Side-chain swaps in a minibinder against an LPXTG-motif cell wall anchor domain

The target was a bacterial LPXTG-motif cell wall anchor domain, with this sequence: MVRRLMLMTLALLAVVGLSTPQASKAATMNYVRVMHASPDAPAVDIFVDGKAVLTSVPFFALSGQLALPDGTYTIDIAPAGAGVAASVFETKLTLEGGYTGTVAAVGSLGLGNFDVKLYEDNYSMTGAGMSRVRVIHGSPDAPAVDIKIAGTQNVVVKGAKFGDAATLEVPAGTYSFDISPAGSSTVLFTTPALRFESGWGYSLVASGFASKNFWVQSRVDMVK

The starting minibinder, 88 residues long, had this sequence: MKKKDIKELKKKLKEGKDPVFYNDENDNPVIEVDGKKFYLVPMSPGDKEDIMELYSLLNRDPEIEFAVGYDKEKEEYYIFAIKKEEEE

Folding the sequences together gives this model.
């Protein structure tokens, strides 16, 4: 049993005459998003403590933030419409202390590397004039990749393997990125020219099977 | 969505017309611009240039979620709308 769940420990250097602050006893909300990044899994229903919280979540889907108080939750993932008893993946998730993260179904049923990963999200302010860009390697059959600013030798992510995430801050501006196998000059995919605004946060998610249908999802995570 | 619809949507966005993004009554994501509805479900094939430019234009709107991709066997570029997360 964790101290935070049973007991709000107060520093006892005795200051008398005032009520003890209750800040450590206040309900703390945690925020998680759910991402379906498994390219050959069916649409899924997601259950928290046996109740459906998301239904018919297809590949590519990234939910909005689910707000959950501190606690331990049983998470079940089942094929859409099959009910919680048909869960094919169950885990317990303990959320506390104002956690923010993304729970992602990743990997391939066919390749046998299906898994659920938790990525911590960062919503803090950027540096002045900077934009935050998170890159997630979600393609289950792609090799480790390098990511470069297109048309340059400027490697901004080196050797990202399947399931890896990397977060960088760049000066606000317009960029295209080349994605190559690590250590190779061969370009697998070049993103569109993307505008990255000062104070905003973005995620670029590479997904799908590199051998068939390679995808890049771009989304805004945070506005200033 | 057909190749000509991709070009039309691109044109309207370049003209500065504002999109409205929502799920219709059948849970299909819809981009509505200038009174016309554009569906990116099922995935829409198109010329690389058109898809990449449309992606760049849509990326300016934080409410719109979509992906761009390439099918190696068909040598085709695709754009795919992602169902909008419902709000209360």
């Amino acid at each position: 049993m964790v101290r935070r769940l049973m007991l709000m420990t107060l520093a006892l250097l005795a200051v008398v005459g005032l009520s003890t602050p209750q800040a450590s006893k206040a309900a703390t909300m945690n925020y998680v998003r759910v991402m379906h990044a498994s390219p050959d899994a069916p649409a899924v229903d997601i259950f928290v403590d046996g109740k459906a919280v998301l239904t018919s979540v297809p590949f590519f889907a990234l939910s909005g933030q689910l707000a959950l108080p501190d606690g331990t939750y049983t998470i079940d993932i089942a094929p859409a419409g099959a009910g919680v008893a048909a869960s094919v993946f169950e885990t317990k998730l303990t959320l506390e202390g104002g956690y923010t993260g993304t729970v992602a179904a990743v990997g391939s049923l066919g390749l046998g590397n299906f898994d659920v990963k938790l990525y911590e999200d960062n919503y803090s302010m950027t540096g002045a004039g900077m934009s935050r860009v998170r890159v997630i390697h979600g393609s289950p059959d792609a090799p480790a990749v390098d990511i470069k600013i297109a048309g340059t030798q400027n490697v901004v992510v080196k050797g990202a393997k399947f399931g890896d995430a990397a977060t960088l801050e760049v000066p606000a501006g317009t960029y295209s990125f080349d994605i190559s196998p690590a250590g190779s000059s061969t370009v697998l995919f070049t993103t569109p020219a993307l505008r990255f605004e000062s104070g905003w946060g973005y995620s670029l998610v590479a997904s799908g099977f590199a051998s068939k249908n390679f995808w890049v999802q771009s989304r805004v995570d945070m506005v200033k | 969505m057909k190749k000509k619809d991709i070009k039309e949507l691109k044109k309207k966005l370049k003209e500065g017309k504002d999109p409205v993004f929502y799920n219709d009554e059948n849970d299909n994501p819809v981009i509505e611009v200038d009174g016309k509805k554009f569906y990116l479900v099922p995935m829409s094939p198109g010329d690389k240039e058109d898809i990449m430019e449309l992606y760049s234009l849509l990326n300016r709107d934080p409410e719109i979620e979509f992906a761009v991709g390439y099918d190696k066997e068909k040598e085709e570029y695709y754009i795919f709308a992602i169902k909008k997360e419902e709000e209360e």

Every structure and every effect on binding described here was predicted by computer rather than measured.

The first design combined two swaps in the binder, Met43Glu and Asn59Gln, and was predicted to bind better than the start. At loop position 43, glutamate lay against the target's Trp215, as methionine had. At position 59, in the second helix, both amides touched the target's Leu194, but the longer glutamine traded a hydrogen bond to Ser218 for one to the backbone of Arg195. The binder also shifted, so that its Pro62 met the target's Trp200 and its Val68 left the target's Pro192. Neither swap could be credited alone, and both were carried forward in what became the working design.

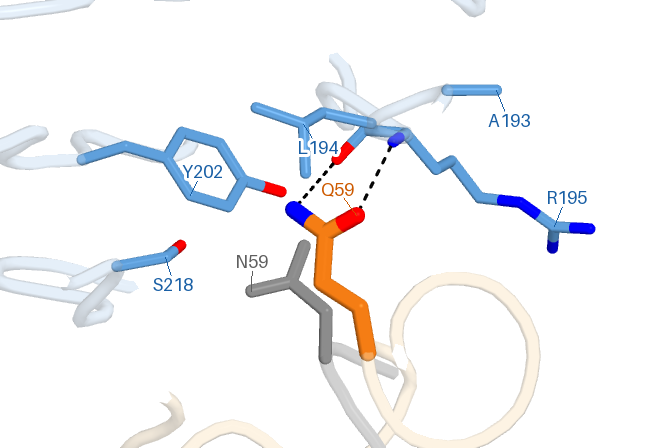
Asn59Gln, with the old side chain in gray, the new one in orange, and target residues including Leu194, Arg195 and Ser218 in blue. The close-ups each come from a single predicted structure, whose polar contacts are dashed; a bond that most other predictions lack is treated as absent in the text.

Next came Ala67Pro together with Gly69Pro, a pair that the calculation strongly disfavored. Both positions lay in the binder's fourth strand, which paired with a target strand through backbone hydrogen bonds. Ala67 had nestled against the target's Phe60, Trp215 and Gln217, while Gly69 only grazed Phe214 and Trp215. With the prolines present, the binder could not be placed reliably. Proline restricts the backbone and has no amide hydrogen, so one or both swaps may have distorted the strand.

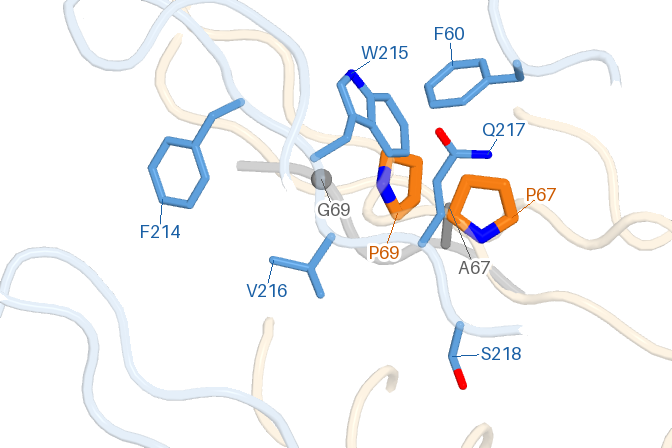
Ala67Pro and Gly69Pro laid onto the working design's pose, beside target Phe60 and Phe214 through Ser218.

With Ala67His alone, computed binding went down sharply. Alanine's methyl group had fitted among the target's Phe60, Trp215 and Gln217, whereas the histidine design gave no trustworthy arrangement of the two proteins. The likely reading was that an imidazole ring needed more room than this spot offered.

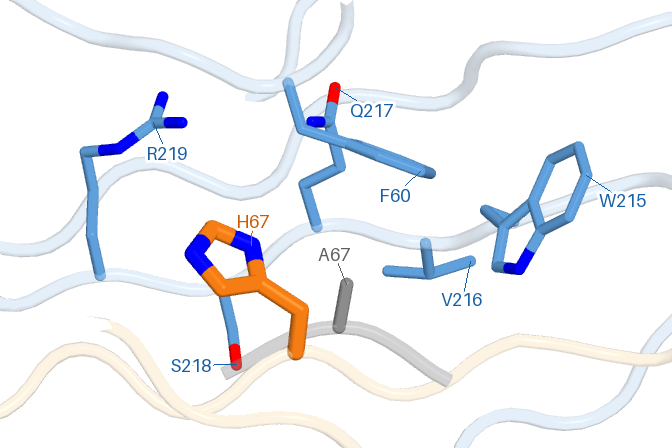
Ala67His, with target residues including Phe60, Trp215 and Gln217.

Glu65Leu, earlier in the same strand, left predicted binding about the same. The glutamate had touched the target's Leu62 and formed a salt bridge with Arg219. Leucine still leaned on Arg219 but gave up both the charge pairing and Leu62, while the binder's Val68 regained the target's Pro192. Perhaps the salt bridge was worth little, as is common where water competes for the charges. The working design kept its glutamate.

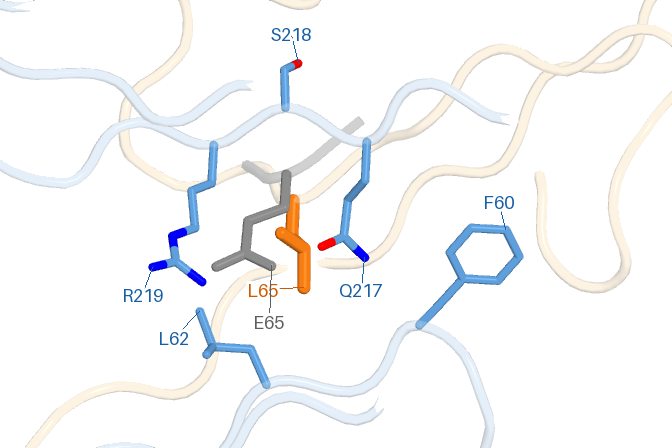
Glu65Leu, with target residues including Leu62 and Arg219.

A design carrying Met52Ile was predicted to bind far worse. From the second helix, methionine had reached both Phe189 and Pro192, a hydrophobic patch on the target. Isoleucine reached only Pro192, and elsewhere the binder's Glu43 came away from the target's Trp215. Isoleucine is hydrophobic too, but shorter and branched near the backbone, which suggested that reach and shape mattered here.

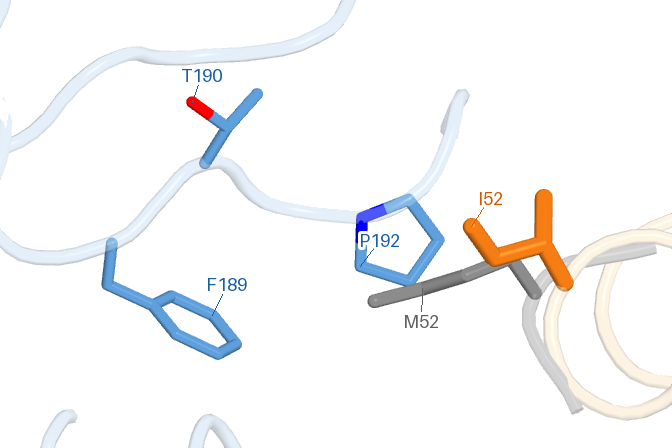
Met52Ile beside target Phe189, Thr190 and Pro192.

Back in the loop, Glu43Val was heavily disfavored by the calculation. Glutamate had rested on the target's Trp215, but with valine no dependable complex emerged. Methionine and glutamate differ in charge, yet both had made that contact. What they share is a long, flexible chain that can lie along an aromatic ring, and valine may have been too short for this or awkward for the loop.

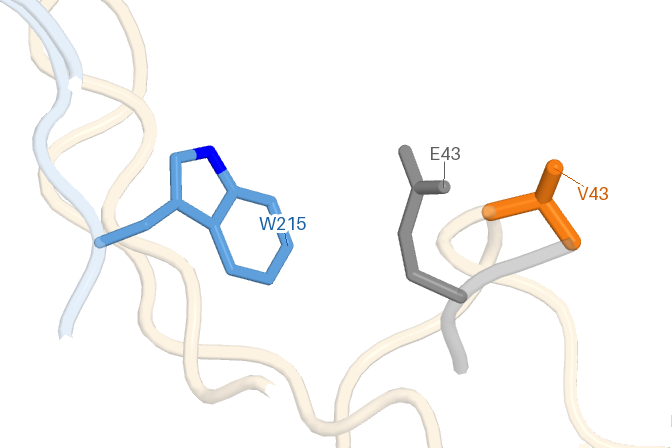
Glu43Val laid onto the working design's pose, next to target Trp215.

Ala67Asn sent computed binding far down. The alanine's contacts with the target's Phe60, Trp215 and Gln217 gave way to a placement too uncertain to interpret. Asparagine is smaller than histidine, but it still adds bulk and brings polar groups that need partners. Taken together, the swaps at position 67 pointed to a tight space suited to a very small side chain.

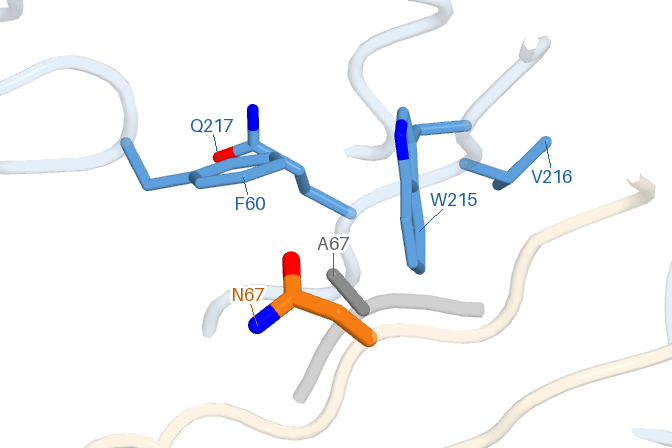
Ala67Asn among target Phe60, Trp215, Val216 and Gln217.

In the binder's fifth strand, Phe80Gly gave a design that was predicted to bind worse. The phenylalanine ring had met the target's Phe60, and glycine made no lasting contact in its place. The binder shifted, and its Lys84 lost a hydrogen bond to the backbone of the target's Val220. Lost aromatic packing was a plausible cause, although glycine could also have loosened the strand.

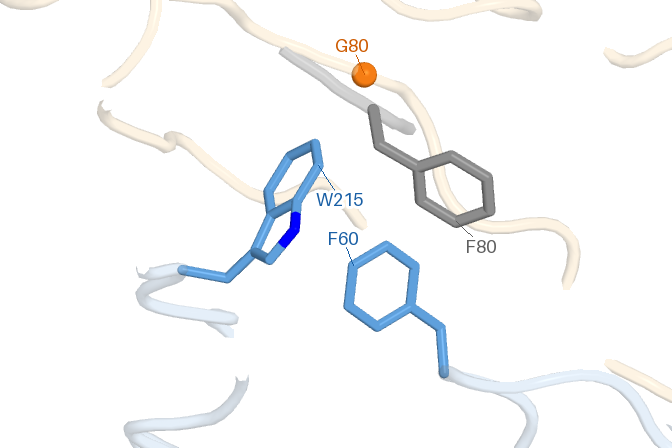
Phe80Gly with target Phe60 and Trp215.

The calculation was largely indifferent to Glu85Arg. In this loop near the binder's end, glutamate had no consistent partner, and arginine merely brushed the target's Leu62, Ser63 and Gly64. The binder's Val68 picked up the target's Pro192, while its Lys84 let go of Val220. The position seemed too peripheral for even a charge reversal to matter, and the swap was not kept.

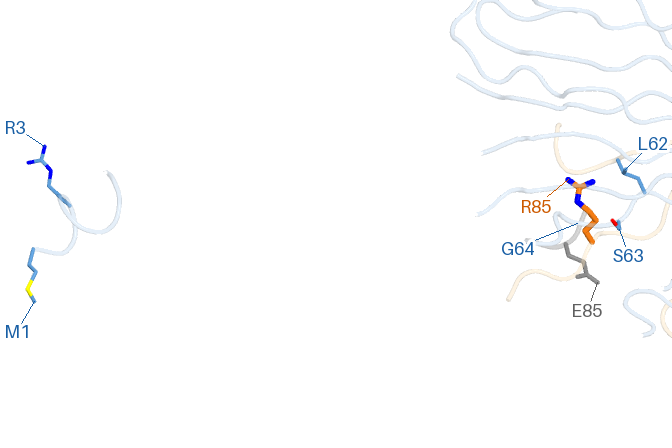
Glu85Arg, with target residues including Leu62, Ser63 and Gly64.

With Glu65Tyr, computed binding hardly moved. Tyrosine touched the target's Leu62 and Arg219, as glutamate had, but could not form the salt bridge. The binder's Tyr55 also lost its packing against the target's Ser218, and its Lys84 lost the bond to Val220. Since glutamate, leucine and tyrosine fared alike, lying against Arg219 appeared to be enough, with or without a negative charge. The working design stayed as it was.

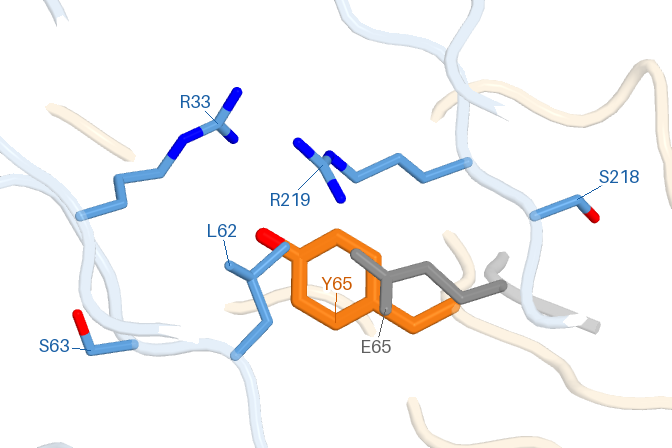
Glu65Tyr, with target residues including Leu62, Ser218 and Arg219.

Met52Val was predicted to bind much worse. Like isoleucine, valine held on to the target's Pro192 but fell short of Phe189. The binder's Tyr70 now touched Phe189 and its Val68 touched Pro192, yet these contacts did not make up the loss. Both branched replacements had thus broken the same contact, strengthening the inference that position 52 itself needed to span the patch.

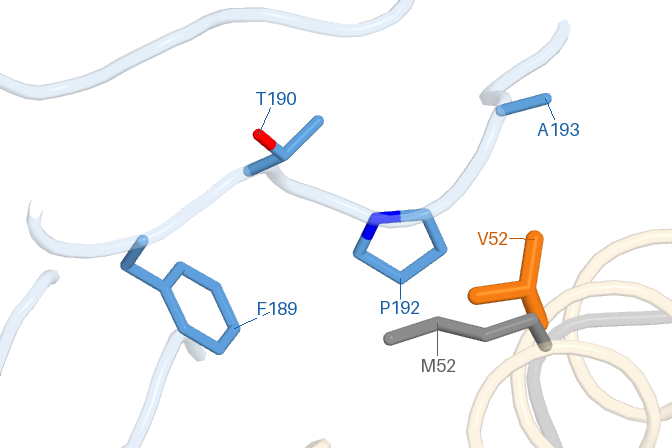
Met52Val beside target Phe189, Thr190, Pro192 and Ala193.

The next swap, Val68Met in the fourth strand, was favored by the calculation. In the working design, valine had offered only backbone hydrogen bonding to the target's Val216. Methionine preserved that and extended to Phe189 and Pro192, the patch also used by the binder's Met52. Elsewhere, the binder's Ile82 gained the target's Phe60 and Gln217, its Ala67 left Trp215, and its Lys84 lost the bond to Val220. Fuller coverage of the patch by a long, adaptable side chain probably explained the gain, and Met68 joined the working design.

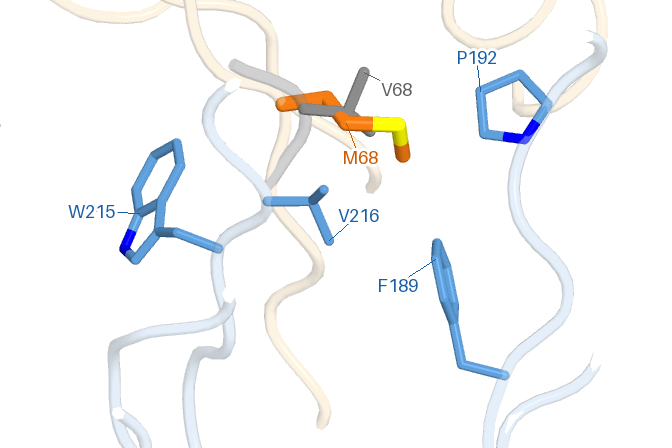
Val68Met with target Phe189, Pro192, Trp215 and Val216.

On that background, Phe66Pro made computed binding go up. In the fourth strand, phenylalanine and proline both formed a backbone hydrogen bond with the target's Ser218, which proline can do by accepting through its carbonyl. The binder's Tyr55 gained a hydrogen bond to the backbone of that same serine. The binder's Lys84 settled against the target's Arg219 despite their like charges, and its Ile82 lost Phe60 and Gln217. These mixed changes did not clearly explain the result, though proline may have held the backbone in a shape suited to pairing. The swap was carried forward.

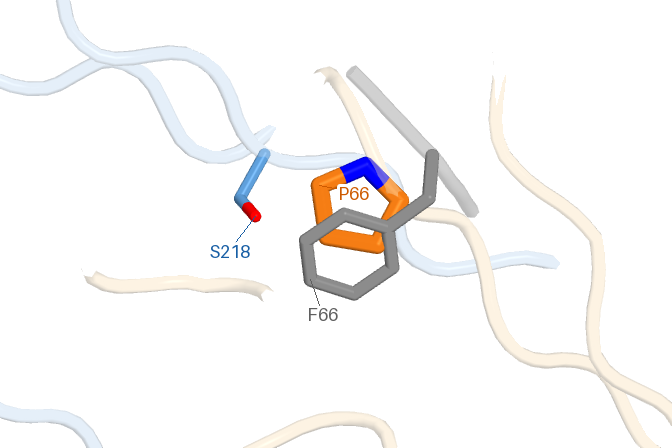
Phe66Pro next to target Ser218.

Asp61Trp made no appreciable difference to predicted binding. Aspartate in this binder loop had only skimmed the target's Val220, and tryptophan did no more. A large hydrophobic ring usually helps when it has a surface to bury itself against, and here it apparently found none. Aspartate remained in the working design.

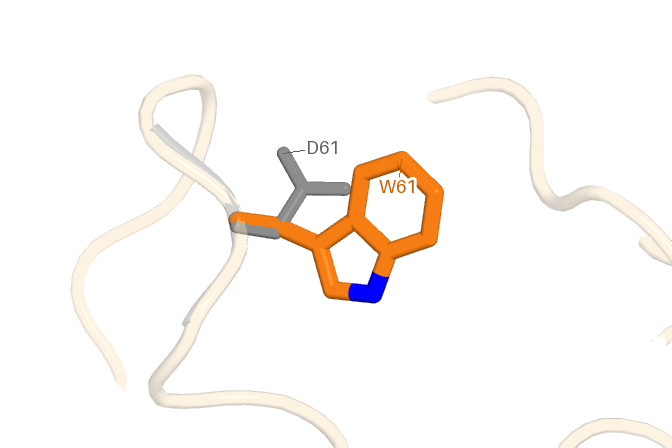
Asp61Trp, with no target residue near enough to be drawn.

Glu85His was neither favored nor disfavored to any clear degree. By now the binder's Glu85 rested against the target's Ser63. Histidine made only a glancing contact with Leu62, and the binder's Lys84 stopped packing against the target's Arg219. As with arginine earlier, little seemed to depend on this side chain, and the swap was left out.

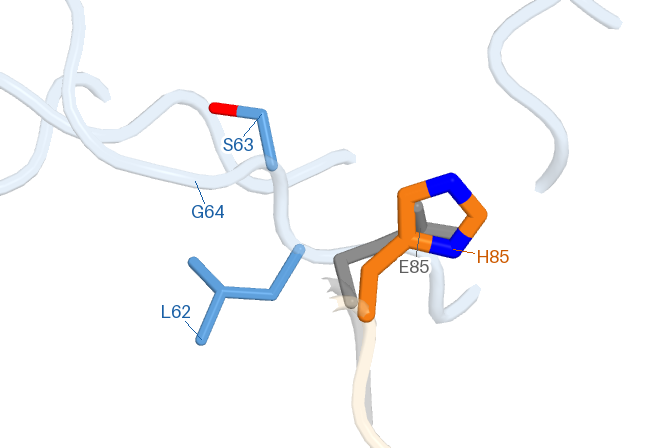
Glu85His beside target Leu62, Ser63 and Gly64.

The best design overall therefore carried Met43Glu, Asn59Gln, Phe66Pro and Val68Met. It was predicted to bind far better than the start, and its interface was modelled with confidence.

Its sequence was: MKKKDIKELKKKLKEGKDPVFYNDENDNPVIEVDGKKFYLVPESPGDKEDIMELYSLLQRDPEIEPAMGYDKEKEEYYIFAIKKEEEE

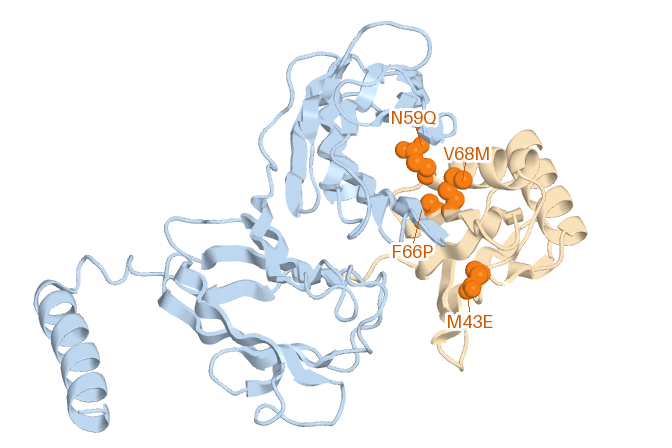
The whole final complex, with the target in pale blue, the binder in pale orange, and side chains that differ from the start as orange spheres.

So what did this target want from a binder? The predictions favored a strand whose backbone, at binder positions 66, 68 and 70, paired with the target's Ser218, Val216 and Phe214. They favored long, flexible hydrophobic side chains at binder positions 52 and 68, where two methionines covered the target's Phe189 and Pro192. Around the target's Phe60, Trp215 and Gln217, they favored a binder with a small alanine at 67, phenylalanine rather than glycine at 80, and a long side chain at 43. Glutamine at 59 reached the backbone of the target's Arg195, though its benefit was never separated from that of the binder's Glu43.

The predictions argued against short, branched residues at binder positions 43 and 52, added bulk at 67, and removal of the ring at 80. Proline depended on its place, being favored at 66 and strongly disfavored as a pair at 67 and 69. Binder positions 61, 65 and 85 tolerated every swap tried, and none of those swaps brought a clear predicted gain.